# Mutating a minibinder against a bacterial GIY-YIG domain-containing protein

The starting design is a 69-residue helical minibinder that rests two helices and the loop between them against a bacterial GIY-YIG domain-containing protein.

Target sequence: MKNYYVYIMSSKSGTLYVGMTNNVKRRAYQHKNHLIKGFTQKYSINRLLYVEIFSDPLSAIGREKQIKKWRREKKIELIDSENPAWKDLSEDWYEEDSSK

Starting binder: MSMMLKLLYFLKEEYPKDIEDETFEVVMEYLLEQAKNKKDYEIIKEMLYNRENVLENVEILIKKLEAEQ

Structure prediction before any mutation:
């Protein structure tokens, strides 16, 4: 069974981006490394603040559309409900070159 | 209605409205995984590779799936 994800990412300045994907690790990597043209590349969207998991793509699509229509305040409320520290949920997903 | 048919109708409605690339790719990957024969697989693959033919191929797949019901 394949998972589908709806996520919220941000820039350091707090610009929020809502997206959906079938591979959130790969997609967050692409955003963080400016590999996707458009909004997220232009605004340096690079922190993963929120993730929801779905078992089918249509449910994920519907949720993404719903959240995108929300005012900024409501998106923040959703993030605060699950990630009140606003920690980058992907911070430890990628091996850093810290070897000696 | 099957999930494949639901997603094809989603594409019919949303593709002309500048569907996000990420959403399109997710839907296409699902359709490729659900293809049950080589003919369907090639039609879906063509949609992914050649964006100009997407709506035409969506209609072909819808008609084919509805005829199988």
């Amino acid at each position: 069974m394949k998972n589908y994800y709806v996520y919220i990412m941000s820039s350091k300045s707090g610009t929020l981006y809502v997206g959906m994907t079938n591979n959130v690790k790969r997609r967050a990597y692409q955003h963080k490394n400016h590999l996707i043209k458009g909004f997220t590349q232009k605004y340096s969207i690079n922190r993963l603040l929120y993730v929801e998991i779905f078992s089918d793509p249509l449910s994920a699509i519907g949720r993404e559309k719903q959240i995108k229509k929300w005012r900024r305040e409501k998106k923040i409320e959703l993030i605060d409900s699950e990630n009140p520290a606003w920690k980058d949920l992907s911070e430890d997903w990628y091996e850093e070159d810290s070897s000696k | 209605m099957s999930m494949m048919l639901k997603l094809l109708y989603f594409l019919k409605e949303e593709y002309p409205k500048d569907i996000e690339d990420e959403t399109f790719e997710v839907v296409m990957e699902y359709l490729l995984e659900q293809a049950k024969n080589k003919k369907d697989y090639e039609i879906i693959k063509e949609m992914l590779y050649n964006r100009e033919n997407v709506l035409e191929n969506v209609e072909i797949l819808i008609k084919k799936l509805e005829a199988e019901q």

The binder's first helix covers a hydrophobic patch formed by target Pro57, Leu58 and Ile61. Its loop reaches target Lys68, and its second helix crosses target Met20, Thr21 and Asn22, with salt bridges to target Arg27 and Lys2 at either end. Every structure and effect described here is computed by a predictive model, not measured.

## The helix faces

Q: Binder Val27, in the second helix, only grazes target Ile61. Would Val27Leu bind any differently from the starting design?

A: Yes, it is predicted to bind more weakly and is dropped. Leucine packs against target Ile61, so the contacts alone do not explain the loss.

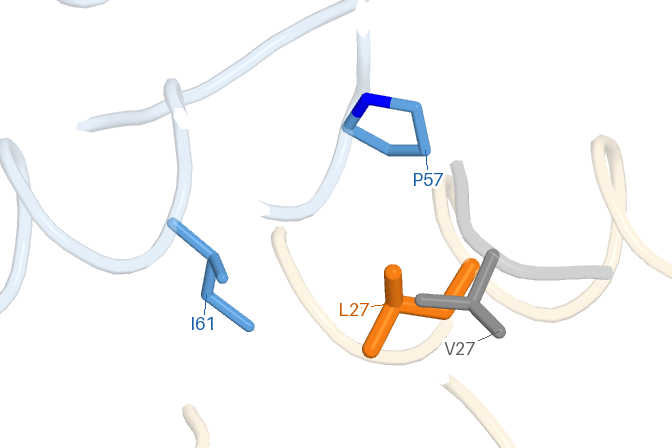
Val27Leu near target Pro57 and Ile61, with the old side chain gray, the new one orange and target residues blue. Only one of the repeated predictions is pictured each time, with dashes for its possible hydrogen bonds; a bond that most other predictions lack is treated as absent in the text.

Q: Binder Phe10, in the first helix, rests on target Ile61. What happens to binding with Phe10Tyr?

A: Predicted binding stays put, and phenylalanine remains. Tyrosine makes the same contact, suggesting that its hydroxyl adds little.

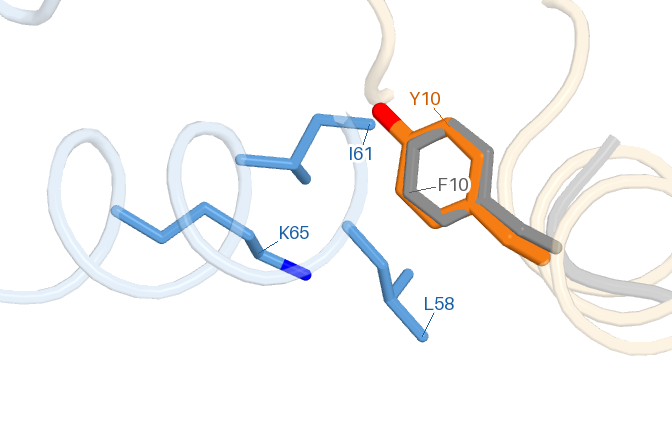
Phe10Tyr beside target Leu58, Ile61 and Lys65.

Q: Binder Tyr30, in the second helix, lies against target Pro57. Does Tyr30Ile make the association less stable?

A: Yes, the modelled association is less stable, so tyrosine stays. Isoleucine touches target Tyr4 and Pro57, but despite new contacts elsewhere, binder Met3 loses target Asp56 and Leu58, and binder Leu7 loses target Pro57. The aromatic ring may help seat the first helix.

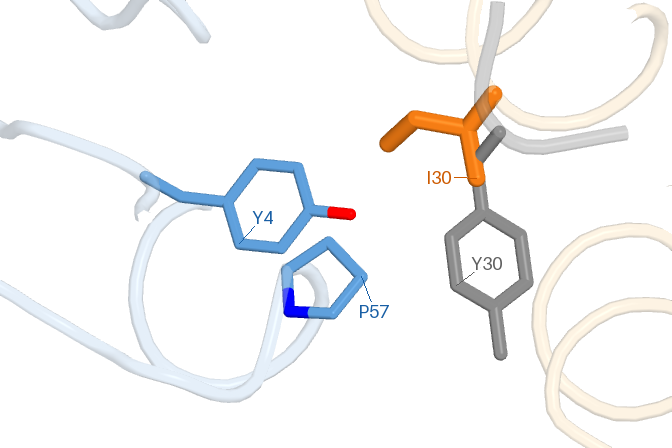
Tyr30Ile beside target Tyr4 and Pro57.

Q: Binder Glu33, further along that helix, leans on target Lys2 and forms a salt bridge with it. Would Glu33Asp bind differently from the running best?

A: No, predicted binding is essentially the same, and glutamate stays. The shorter aspartate loses the packing but keeps the salt bridge, so the charge may be enough.

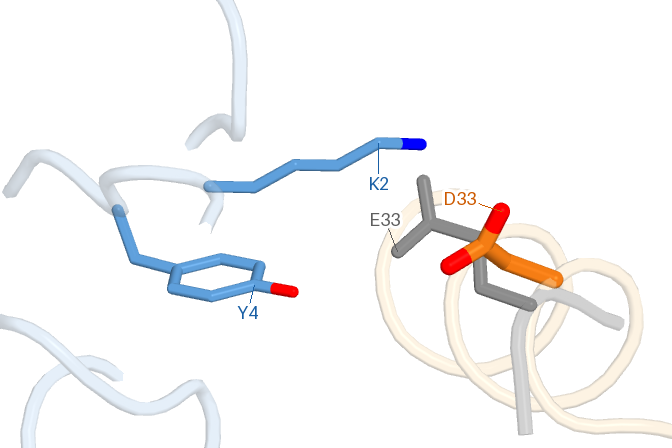
Glu33Asp beside target Lys2 and Tyr4.

## The first helix and the loops

Q: Binder Phe10 touches target Ile61, while binder Arg51, in a loop, has no lasting target contact. What happens with Phe10Tyr + Arg51Pro?

A: Computed binding holds level, and neither mutation is kept. Tyrosine still meets target Ile61, and proline makes no steady contact. Small contact changes at binder Glu20 and Thr23 bring no evident benefit.

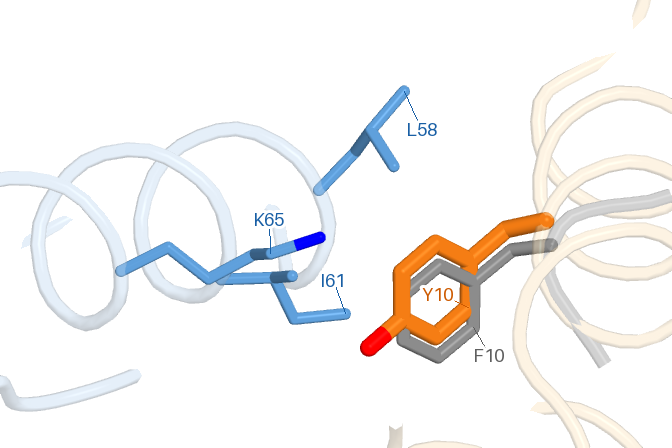
Phe10Tyr with target Leu58, Ile61 and Lys65.

Q: Binder Met1, at the chain's tip, has no steady partner, unlike binder Phe10 on target Ile61. Does Met1Glu + Phe10Tyr destabilize the association?

A: No, predicted stability is about the same, and the starting design remains the running best. The glutamate finds no partner and tyrosine preserves the ring's contact, which probably explains the tie.

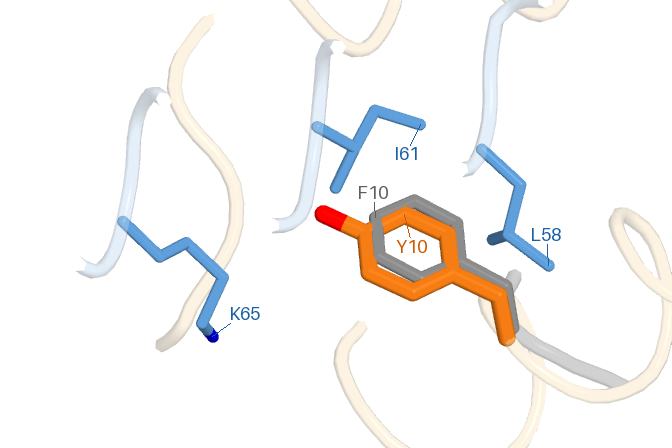
Phe10Tyr near target Leu58, Ile61 and Lys65.

Q: Binder Glu20, in the loop, pairs with target Lys68 but sits near the like charge of target Glu64. Binder Glu29, in the second helix, hydrogen-bonds to target Asn22. Would Glu20Tyr + Glu29Asn bind differently?

A: Yes, more weakly in the prediction, so both are discarded. Tyrosine lies against target Lys68 without a salt bridge, and asparagine only brushes target Asn22. Either lost polar interaction could be responsible.

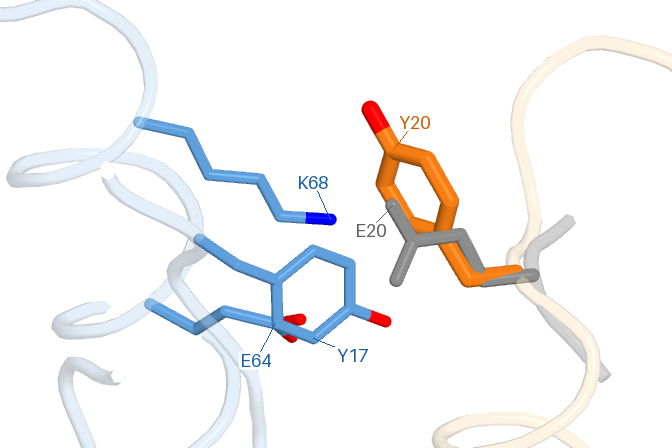
Glu20Tyr among target Tyr17, Glu64 and Lys68.

## In and around the central contacts

Q: Binder Glu25, in the second helix, has no stable contact with the target. What happens to binding with Glu25Asn?

A: Predicted binding increases, and this design becomes the running best. Asparagine has no steady contact either, but binder Glu22 gains a salt bridge to target Arg26 while losing a hydrogen bond to target Tyr7. Removing a neighboring negative charge may let binder Glu22 settle more favorably.

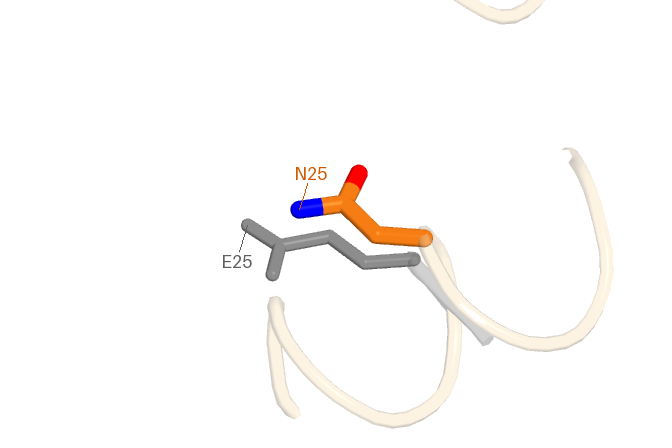
Glu25Asn, with no target residue close enough to draw.

Q: With Glu25Asn carried forward, binder Phe10 still rests on target Ile61. Does Phe10Tyr make this association less stable?

A: No, modelled stability hardly moves, and the mutation is left out. The ring keeps the same contact, and the hydroxyl again seems dispensable.

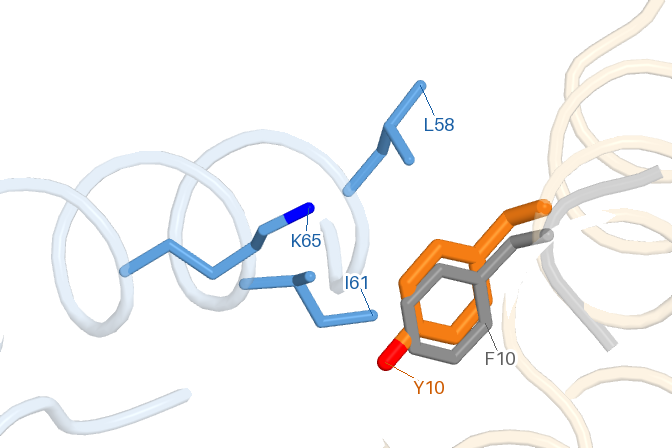
Phe10Tyr alongside target Leu58, Ile61 and Lys65.

Q: Binder Val26, in the second helix, nestles among target Tyr4, Met20, Thr21 and Asn22. Would Val26Glu bind differently from the running best?

A: Yes, it is predicted to bind far more weakly, so valine stays. Glutamate hydrogen-bonds to target Thr21 and Asn22 and pairs with target Arg27, but gives up the packing against target Tyr4. Meanwhile, binder Glu22 loses target Thr21 and Arg26. Burying a charge and disturbing that neighbor probably cost more than the new bonds return.

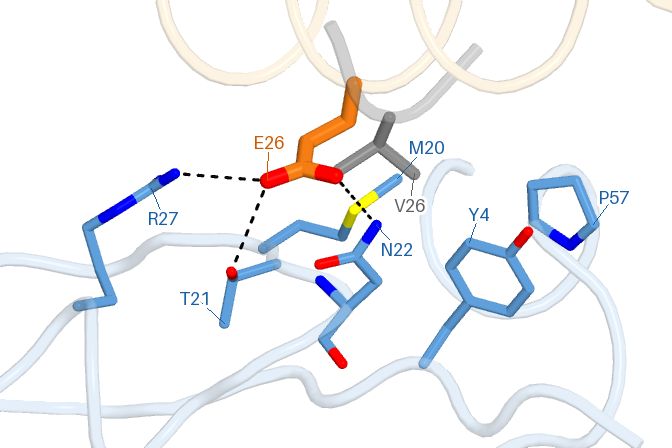
Val26Glu among target Tyr4, Met20, Thr21, Asn22 and Arg27.

Q: Binder Glu22, early in the second helix, hydrogen-bonds to target Thr21 and forms salt bridges with target Arg26 and Arg27. What happens with Glu22Asp?

A: Predicted binding drops sharply, and glutamate is retained. Aspartate keeps only the salt bridge to target Arg27. It has the same charge but is one carbon shorter, apparently too short to reach all three partners.

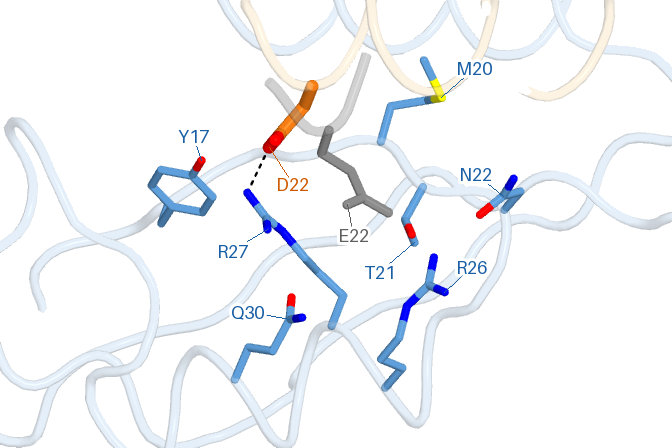
Glu22Asp with target residues including Thr21, Arg26 and Arg27.

## The hydrophobic patch and its surroundings

Q: Binder Phe10 contacts target Ile61, while binder Leu48, in the third helix, has no steady target contact. Does Phe10Val + Leu48Lys make the association less stable?

A: No, it is predicted to become more stable, and both mutations join Glu25Asn in the running best. Valine only skims target Leu58, and lysine has no lasting partner. The contacts do not explain the gain, and neither mutation can be credited alone.

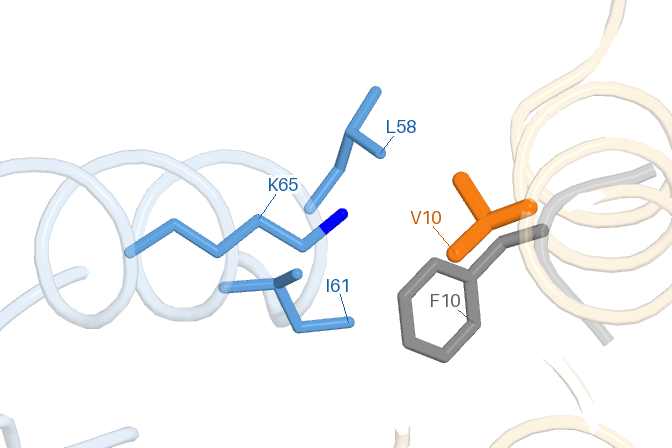
Phe10Val near target Leu58, Ile61 and Lys65.

Q: Binder Leu7, in the first helix, sits on target Pro57 and Leu58. Binder Glu20 now hydrogen-bonds to target Tyr17 as well as pairing with target Lys68. Would Leu7Phe + Glu20Asp bind differently?

A: Yes, far more weakly in the model, and the pair is rejected. Phenylalanine adds a contact with target Ile61, while binder Met3 loses target Asp56. Aspartate keeps the salt bridge but loses the hydrogen bond. The ring's bulk, the acid's shorter reach or both may be to blame.

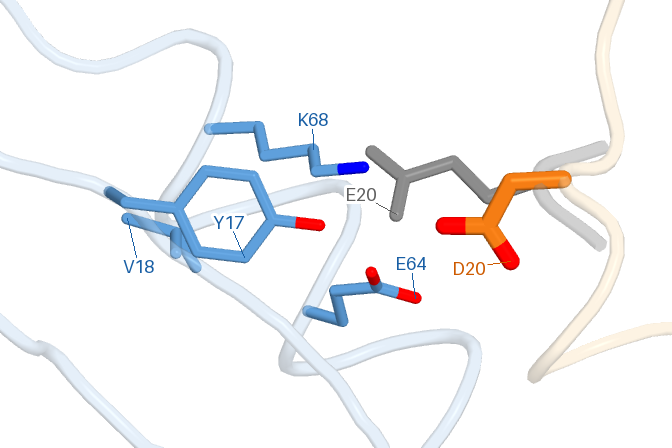
Glu20Asp among target Tyr17, Val18, Glu64 and Lys68.

Q: Binder Met3, in the first helix, lies on target Asp56 and Leu58. Binder Thr23, in the second, touches target Met20 and Ile61. What happens with Met3Asn + Thr23Met?

A: Computed binding decreases, and the running best stands. Asparagine touches only target Leu58, while the new methionine keeps threonine's partners. Reduced nonpolar packing at binder position 3 is plausible, though the two effects cannot be separated.

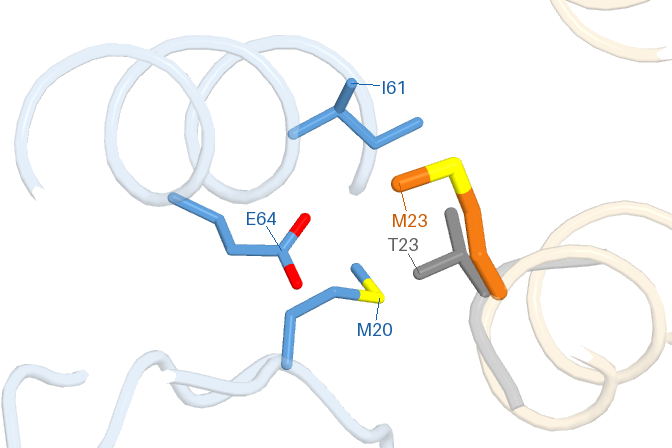
Thr23Met beside target Met20, Ile61 and Glu64.

Q: Binder Met3 and Leu7 together cover target Asp56, Pro57 and Leu58. Does Met3Gln + Leu7Val destabilize the association?

A: Yes, predicted stability falls steeply, and neither is kept. Both new residues touch target Leu58, and glutamine hydrogen-bonds to target Asp56. However, valine misses target Pro57, and binder Thr23 loses target Ile61. The hydrogen bond seems a poor trade for the lost packing.

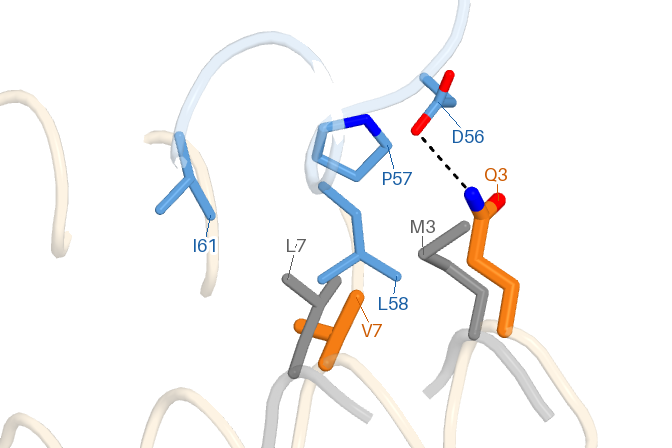
Met3Gln + Leu7Val beside target Asp56, Pro57, Leu58 and Ile61.

Q: Binder Leu7 rests against target Pro57 and Leu58. Would Leu7Ile bind any differently?

A: Yes, it is expected to bind more weakly, so leucine stays. Isoleucine keeps both partners and binder Glu14 gains packing against target Lys65, but binder Thr23 loses target Ile61. Branching closer to the backbone may change how the helices sit.

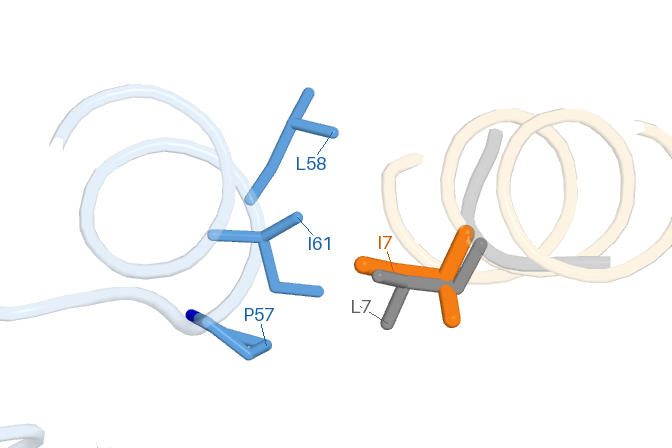
Leu7Ile beside target Pro57, Leu58 and Ile61.

## The whole interface

The best design overall carries Phe10Val + Glu25Asn + Leu48Lys. It is predicted to bind far better than the start, and its interface is modelled with confidence.

Final binder: MSMMLKLLYVLKEEYPKDIEDETFNVVMEYLLEQAKNKKDYEIIKEMKYNRENVLENVEILIKKLEAEQ

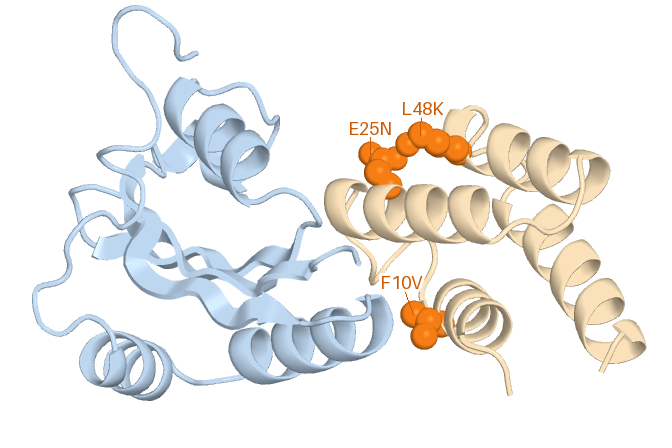
The final complex, with the target pale blue, the binder pale orange and side chains that differ from the start as orange spheres.

The predictions favor a glutamate at binder position 22, long enough to reach target Thr21, Arg26 and Arg27, beside a compact nonpolar valine at 26. Over target Pro57 and Leu58, they favor binder Leu7 and Tyr30, and probably Met3. Binder Glu20, Thr23 and Glu29 also look worth keeping, although, like Met3, they are only tested in pairs. Either acid at binder position 33 suits target Lys2.

Outside the main contacts, the predictions prefer neutral asparagine to glutamate at binder position 25, and position 10 needs no aromatic ring, at least alongside Leu48Lys. They disfavor shortening binder Glu22, putting an acid at 26, enlarging Val27 to leucine or reshaping Leu7, even when the change adds contacts.